Side-chain swaps in a nanobody directed at a TetR family transcriptional regulator from Pseudomonadota

Target: MAKAMTRAAADTADSTQPQGRIRRENVERILKAAERVFAEAGFAGATMADIAERAGLPKANLHYYFGTKDDLYRAVLDNILRMWLAPIASFTPDADPAETLTAYVTAKMEASRTRPHASKVFANEILHGGTQVERFLAEDLKSLVDAKAAVIDGWVAAGRMAPVDARQFLFMIWAVTQHYADFDIQIRKVLGRRTLTRQDFAAMTAEVLRMVLRAAGLPEPHVAEPQTAETPIDSAQPIL

Starting nanobody (numbered sequentially along the chain, as is the target): EVQLVESGGGLVQAGGSLRLSCVASGILLLGFRLAWYRQPPGNERDWVATIKYGKTEYADSVKGRFTVSRDNAKNTLYLQMNSLEPEDTATYYCWDFLADIWGQGTLVTVSS

Here is the predicted structure of the unmutated complex.
């Protein structure tokens, strides 16, 4: 019986069952493959056959889990947005600004290092008008940014951070961190690299973080002064 | 932390109505594929309804009686249950396809 495998097998959410593990693995493989194909060929140039080949799965599995190419593209965009928005949850009134911004910039740069195709899919969608994410941008993203801007404003009001326009500050962080994924060919050619290594990203992250923390009037994470009982008056002060 | 929390269950007489809510925290309910399942006492978890980009699908047993919807502003998935029958007695769960997470469930008991 060709249809003995049921929809329940594909929809099983219990990861302790073999069918649930297979579903999760297949969904993950398809999303990863689709992300790459959409990044390389664009929405119009991508085909379900190419994605299936890249995933190493039958095309019928793509249709079973995701439906049409349009549905799969939207699932890819949703997956990307969830990945990018998770780290901003640490922005709370009680959080330390320097630690929070350090963790956030580091997470954004790590996403650029490990998920560059995800960043390119989203960037390409936005550059073509963002129609597939319009409601998300106008409602969900706006609400989230408004809430986190209020957190930043609270840090500034408490003297814990230098004044910034909170929304512009977030836009700047997104632009500078995502640049290392979206414009990787430009960066590689300018730096004379064939690939950007983990060590390259560590250096780029340190520089981005230095600029972000300086803009916020916060101490740089890699330059910690030794704890001393007393600061020498004349040696600590510039004579000019 | 990521979690889904169902509410709105309770005891209701046959023919009555309930509205279940599933509120997400730590994750946005973005709408690729969100679903309601139910587990009748002593039985396995059965599919009830799915919403995917505003398109809805229902199990035959609930079609015409149940309506799934969502409110993006409240990060909430709903299940409106009308014309309830004793066979609808179950613990109801919401599920997010991409995150592969479930809520803890809310009990619905339909008395005759």
């Amino acid at each position: 019986m060709a249809k003995a495998m049921t929809r329940a097998a594909a929809d099983t959410a219990d990861s302790t069952q073999p069918q649930g593990r297979i579903r999760r693995e297949n969904v993950e493989r398809i999303l990863k493959a689709a992300e790459r194909v959409f990044a390389e060929a664009g929405f119009a140039g991508a085909t379900m056959a190419d994605i299936a080949e890249r995933a190493g799965l039958p095309k019928a599995n793509l249709h079973y889990y995701f439906g049409t190419k349009d549905d799969l593209y939207r699932a890819v965009l949703d997956n990307i947005l969830r990945m990018w928005l998770a780290p901003i949850a640490s922005f709370t009134p009680d959080a330390d600004p320097a630690e929070t911004l350090t963790a956030y910039v580091t997470a954004k740069m790590e996403a650029s290092r490990t998920r560059p195709h995800a960043s390119k899919v989203f960037a390409n969608e936005i550059l073509h008008g963002g129609t597939q994410v319009e409601r998300f941008l106008a409602e969900d993203l706006k609400s989230l940014v408004d809430a986190k801007a209020a957190v930043i404003d609270g840090w500034v009001a408490a003297g814990r951070m230098a004044p910034v326009d909170a929304r512009q500050f977030l836009f700047m962080i997104w632009a500078v961190t995502q640049h290392y994924a979206d414009f990787d060919i430009q960066i590689r050619k300018v730096l004379g690299r064939r690939t950007l290594t983990r060590q390259d990203f560590a250096a780029m992250t340190a520089e981005v973080l230095r600029m972000v923390l300086r803009a916020a009037g916060l101490p740089e994470p890699h330059v910690a002064e030794p704890q001393t009982a007393e600061t020498p008056i004349d040696s600590a002060q510039p004579i000019l | 932390e990521v979690q889904l929390v169902e509410s709105g269950g309770g005891l209701v007489q046959a023919g009555g109505s309930l509205r279940l809510s599933c509120v997400a925290s730590g994750i946005l309910l973005l709408g690729f594929r969100l679903a309601w399942y139910r587990q009748p006492p002593g039985n396995e978890r059965d599919w009830v309804a799915t919403i995917k980009y505003g398109k809805t699908e229902y199990a035959d047993s609930v079609k015409g009686r149940f309506t799934v919807s969502r409110d993006n502003a409240k990060n909430t998935l709903y299940l409106q249950m009308n014309s309830l029958e004793p066979e609808d007695t179950a613990t109801y769960y919401c599920w997010d396809f991409l995150a592969d997470i479930w809520g803890q469930g809310t009990l619905v008991t339909v008395s005759s």

All structures and binding effects described here are computed, and none is measured.

(1) With L28->S in place, the binder is predicted to bind the target less well than the starting design. In CDR1, L28 rests against target L85 and hydrogen-bonds through its backbone to target R82. The serine candidate cannot be placed on the target with confidence. Serine retains the backbone atoms but offers little nonpolar surface, so the loss of packing is the likely cause. The starting design remains the running best.

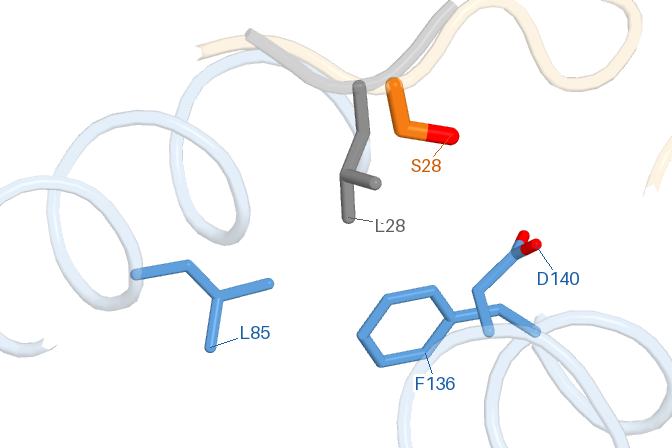
L28->S overlaid on the earlier pose near target L85, F136 and D140, with the old side chain gray, the new one orange and target residues blue. Throughout, dashed lines are the polar contacts of just the one model drawn; the text goes by what most predictions agree on, which may be fewer bonds.

(2) Checked in silico, Y53->D/G54->F/A99->T looks like an upgrade. In CDR2, Y53 lies against target R74 and hydrogen-bonds to its backbone. Aspartate keeps the packing and forms a salt bridge with that arginine, although it sits near the like-charged target D71. G54 has no lasting contact, whereas phenylalanine reaches target R135. In CDR3, position 99 only grazes the target before and after. The pose moves, and binder L98 picks up target N79. The CDR2 contacts plausibly explain the gain, but this candidate cannot separate the swaps. All three enter the running best.

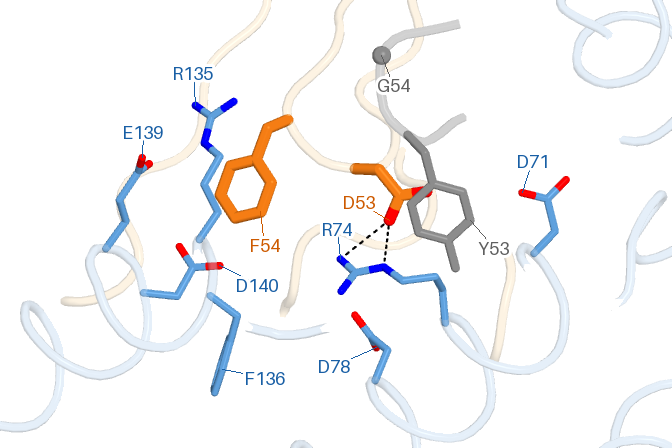
Y53->D/G54->F with target D71, R74, D78, R135, F136, E139 and D140.

(3) Where D53->I/W95->Y/D100->E is made, predicted affinity falls steeply, and no reliable pose emerges. Isoleucine cannot replace the salt bridge from binder D53 to target R74. In CDR3, W95 only brushes target R23, while D100 packs against target R23 and R24 and pairs with the charge of R23. Glutamate preserves that acid but holds it farther out. Removing one ion pair while disturbing another may account for the drop. The swaps are discarded.

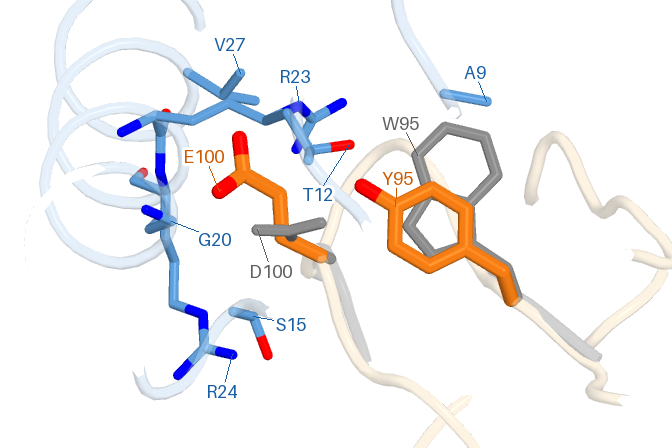
W95->Y/D100->E overlaid on the earlier pose, with target residues including R23, R24 and V27.

(4) Carrying G31->S, the binder is expected to bind better than the running best. Glycine at this CDR1 position makes only glancing contact with target D78. Serine hydrogen-bonds to target D140 through both backbone and side chain. Its neighbors resettle: binder L30 exchanges target D78 for D140, and binder F32 leaves target A75 and gains L81 and F136. A salt bridge from binder R70 to target D140 is lost. A small hydroxyl suits a carboxylate partner, and the new bonds and packing appear to outweigh that loss. S31 is carried forward.

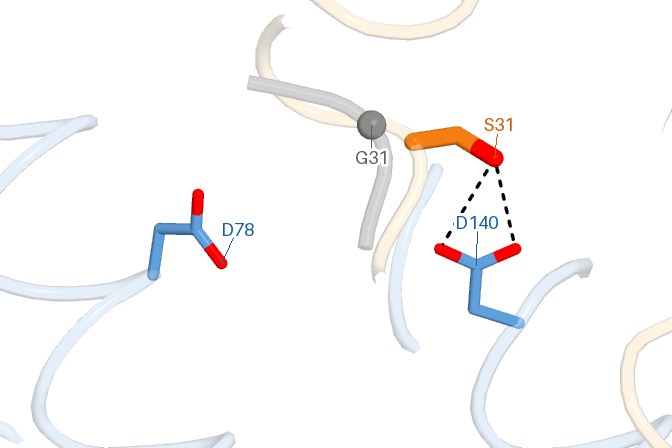
G31->S with target D78 and D140.

(5) Introducing I27->S/L98->I brings a large decline in predicted binding. I27 in CDR1 leans on target R82, and L98 in CDR3 fits among target L31, A75, D78, N79 and R82. The candidate has no dependable pose, so its new contacts are unknown. Serine removes nonpolar bulk and isoleucine moves a branch toward the backbone, and either could loosen the fit around target R82. Neither swap is kept.

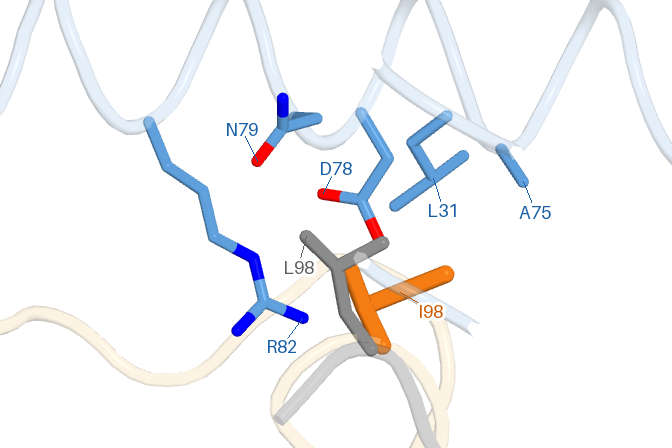
L98->I overlaid on the earlier pose, with target L31, A75, D78, N79 and R82.

(6) With F32->Y/T99->S/I101->V in place, modelled binding is much weaker. F32 in CDR1 packs against target R74, D78, L81 and F136, whereas tyrosine holds no stable contact. In CDR3, S99 gains packing and a backbone hydrogen bond with target R24, and position 101 still only skims that residue. The pose shifts. Binder G26, L29 and L30 find new backbone bonds, but binder I27 loses its hold on target R82, and L28 its hold on R82 and L85. The added hydroxyl may fit poorly in the ring's partly nonpolar site, though its effect is not isolated. The running best is unchanged.

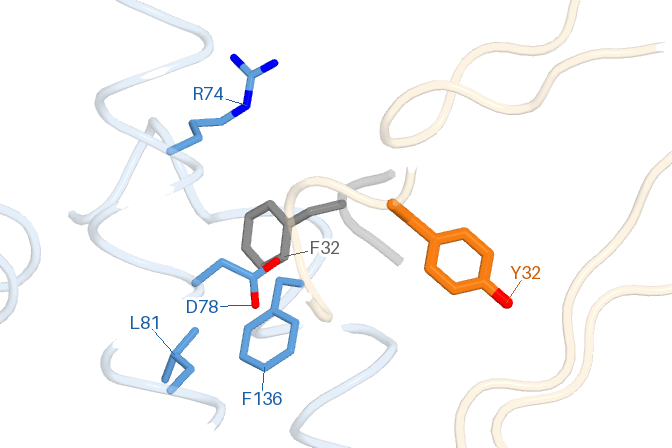
F32->Y with target R74, D78, L81 and F136.

(7) Checked in silico, L98->I alone looks like a severe downgrade. Isoleucine retains target L31, A75 and R82 but loses D78 and N79. As the pose moves, CDR1 gives up backbone bonds from L28 to target R82 and from S31 to target D140, as well as F32's packing on target L81. New salt bridges from binder R70 and D100 do not compensate. The two side chains are isomers, so shape evidently matters here. This swap could by itself explain candidate 5, and leucine stays.

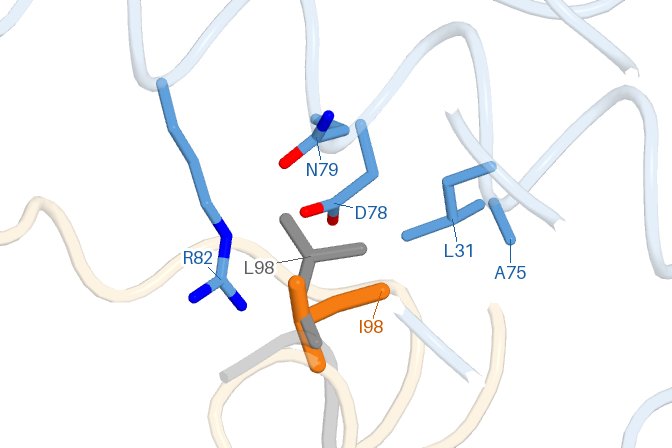
L98->I with target L31, A75, D78, N79 and R82.

(8) Where L34->E/T99->Q is made, computed affinity drops sharply. L34 in CDR1 scarcely reaches target R82, and glutamate forms a salt bridge with it. Position 99 remains peripheral. The binder shifts, however: its L30 and F32 regain some earlier contacts, while I27 leaves target R82, and L30's packing and S31's backbone bond with target D140 disappear. The new ion pair seems to come at the expense of the established CDR1 fit, although either swap could drive the movement. Both are dropped.

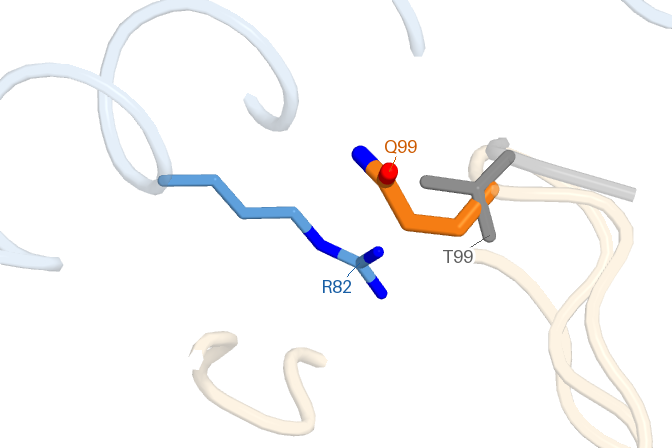
T99->Q with target R82.

(9) Carrying I27->F/R33->H, the binder is predicted to bind better than the running best. Both swaps lie in CDR1. Phenylalanine touches target R82 more lightly than isoleucine does, and histidine trades arginine's salt bridge with target D11 for packing against target M5. In the binder's framework, W102 gains target A13, and N72 loses a hydrogen bond to the backbone of target D140. These contacts do not clearly explain the improvement. The pair joins the running best.

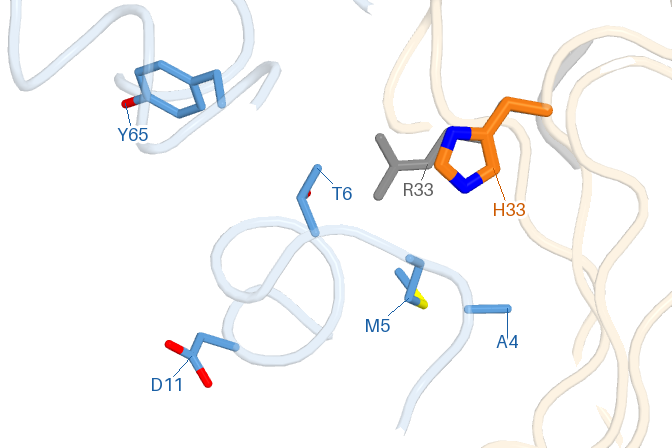
R33->H with target A4, M5, T6, D11 and Y65.

(10) Introducing S31->G/F54->G lowers predicted binding. Glycine at 31 forfeits both hydrogen bonds to target D140. F54 by now spreads across target R135, F136, E139 and D140, and glycine keeps only the backbone bond to R135. Binder F32 gains target V133 and binder R70 pairs with target D140, but binder L28 stops packing on target R82. The decline is consistent with stripping two side chains from the same patch, and both are restored.

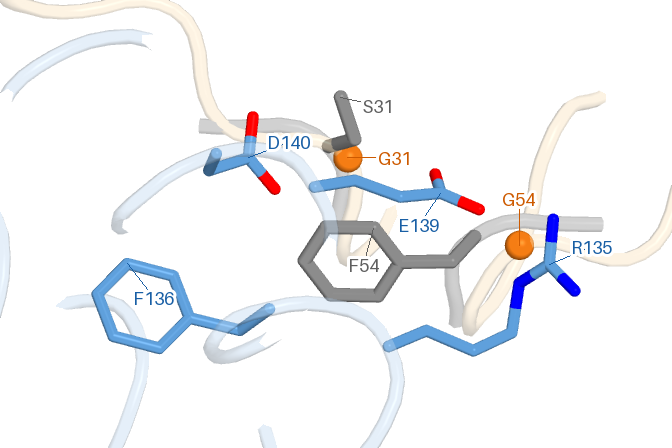
S31->G/F54->G with target R135, F136, E139 and D140.

(11) With D53->Y in place, the binder is expected to bind far more weakly. This return to the starting residue preserves packing against target R74 but removes the salt bridge. Binder L28 also loses target R82, binder L30 loses target L81, and binder R70 comes near the like-charged target R135. A new salt bridge from binder D100 to target R24 does not offset this. The single swap suggests that pairing with target R74 is worth more than any repulsion from target D71. D53 is retained.

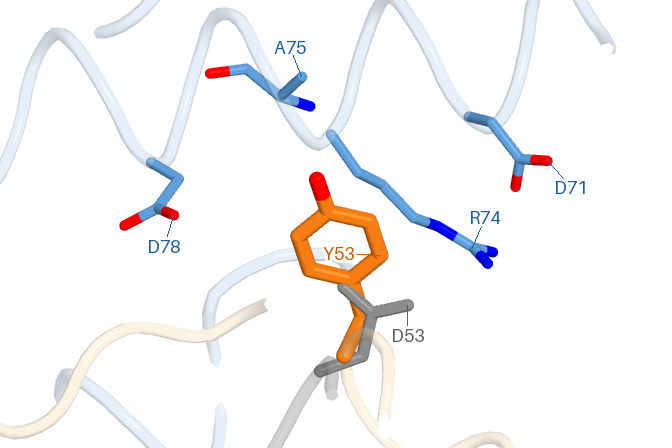
D53->Y with target D71, R74, A75 and D78.

(12) Checked in silico, F54->Y/D100->T looks like a downgrade. Tyrosine keeps most of the phenylalanine's contacts, loses target E139 and adds a hydrogen bond to target D140. Binder R70 also engages that aspartate, while binder S31 loses both bonds to it, perhaps through competition. Threonine at 100 packs against target R24 and V27 but cannot maintain the salt bridge to target R23. Either loss could be responsible, and the running best stands.

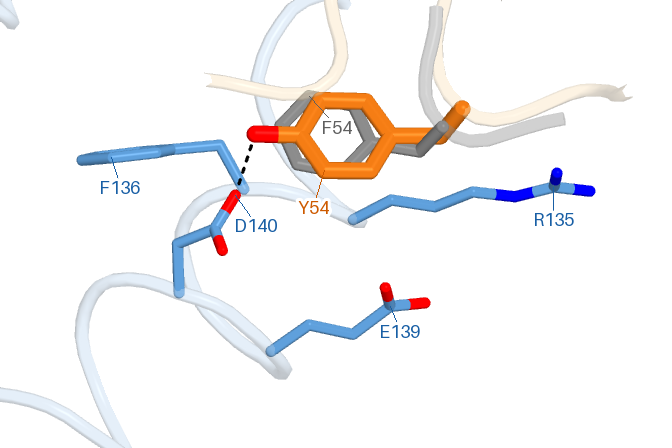
F54->Y with target R135, F136, E139 and D140.

(13) Where F54->L/F97->Y is made, modelled affinity falls a long way, and the binder's placement becomes uncertain. Leucine lacks the flat face that binder F54 presents to target R135, F136, E139 and D140. In CDR3, F97 packs against target F66 and makes a backbone bond to target R23, and tyrosine may put a hydroxyl where a nonpolar edge fits better. The two effects cannot be separated, and both phenylalanines stay.

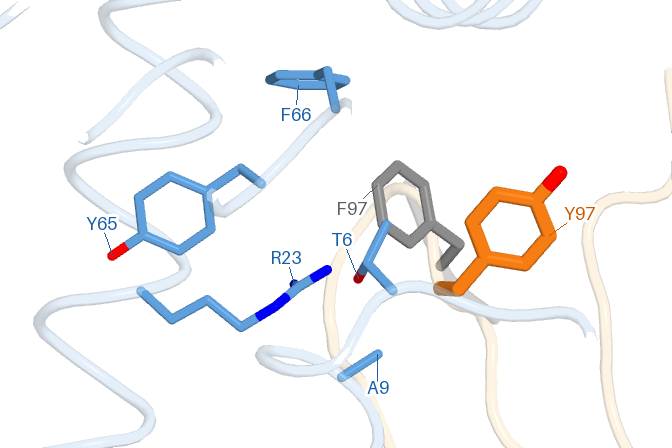
F97->Y overlaid on the earlier pose, with target T6, A9, R23, Y65 and F66.

(14) Carrying L30->I/D53->H/F54->G, the binder is predicted to bind much worse than the running best. No trustworthy pose is obtained. In CDR1, L30 nestles among target L81, R82, F136 and D140, where different branching may fit poorly. Histidine removes the negative charge facing target R74, and glycine removes the ring beside target R135. With three contact points altered together, the damage cannot be assigned to one. None of the swaps is kept.

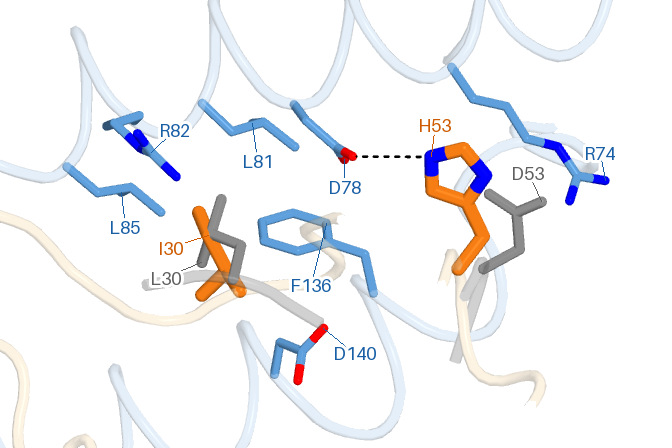
L30->I/D53->H with target R74, D78, L81, R82, L85, F136 and D140.

(15) Introducing F54->G/L98->Q produces a steep decline in computed binding. Glycine again retains only the backbone bond to target R135. Glutamine keeps leucine's packing against target D78, N79 and R82 and adds a hydrogen bond to the backbone of target A75. Binder R70 pairs with target D140, and binder L28 loses its packing on target R82. The fall exceeds that of candidate 10, which also has G54, hinting at a cost of burying a polar amide that the contacts alone do not reveal. Both swaps are discarded.

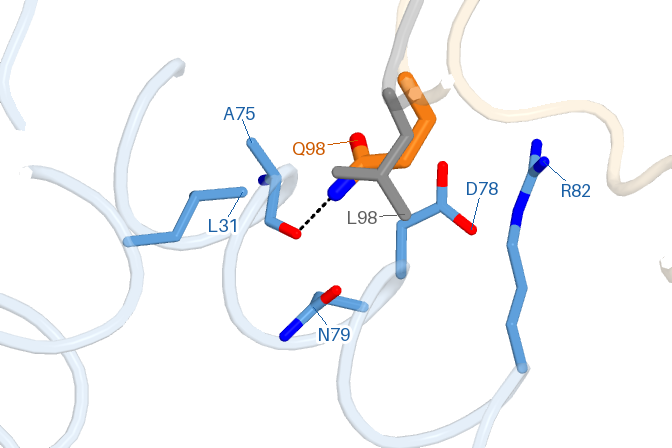
L98->Q with target L31, A75, D78, N79 and R82.

(16) With L29->Y/F32->Y in place, predicted binding is far poorer, and no convincing pose is found. L29 in CDR1 has no persistent target contact, whereas binder F32 sits among target R74, D78, L81 and F136. Tyrosine at 32 also accompanies the large drop in candidate 6, which points to its hydroxyl, although it is never tested alone. The running best is unchanged.

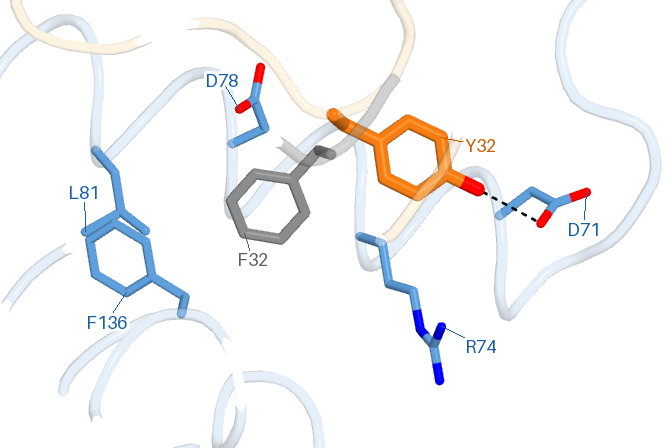
F32->Y with target D71, R74, D78, L81 and F136.

The best design overall is candidate 9, carrying I27->F/G31->S/R33->H/Y53->D/G54->F/A99->T relative to the start. It is predicted to bind far better than the starting nanobody, and its interface is modelled with confidence.

Final sequence: EVQLVESGGGLVQAGGSLRLSCVASGFLLLSFHLAWYRQPPGNERDWVATIKDFKTEYADSVKGRFTVSRDNAKNTLYLQMNSLEPEDTATYYCWDFLTDIWGQGTLVTVSS

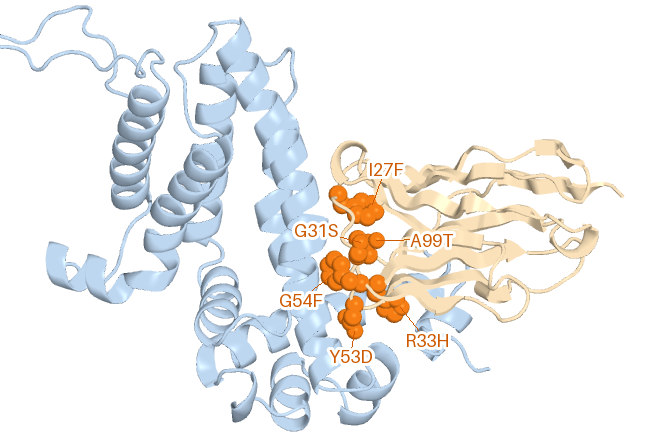
The whole final complex, with the target pale blue, the binder pale orange and side chains that differ from the start as orange spheres.

The predictions favor a binder that covers the helical surface formed by target R74, D78, N79, L81, R82, L85, F136 and D140 with closely fitted nonpolar side chains and a few well-placed polar ones. Single swaps give the firmest guidance: leucine at binder 28 against target L85, serine at 31 bonded to target D140, aspartate at 53 paired with target R74, and leucine at 98 against target D78, N79 and R82.

Combined swaps lend weaker support to leucine at binder 30 and phenylalanine at 32, both against target L81 and F136. The same holds for phenylalanine at 54 over target R135 and F136, phenylalanine at 97 on target F66, and aspartate at 100 facing target R23. Binder K52 and D96 pair with target D71 and R82, and binder N72 bonds to target D140 and S143, but none of these three is varied. F27, H33 and T99 are carried forward without individual evidence of benefit.

The predictions disfavor serine at binder 28, isoleucine at 98 and loss of the acid at 53. Every candidate that replaces F32, F54 or F97 with tyrosine also fares worse, though always alongside other swaps. An added salt bridge or hydrogen bond offers no predicted advantage in candidates that lose CDR1's hold on target R82 or D140.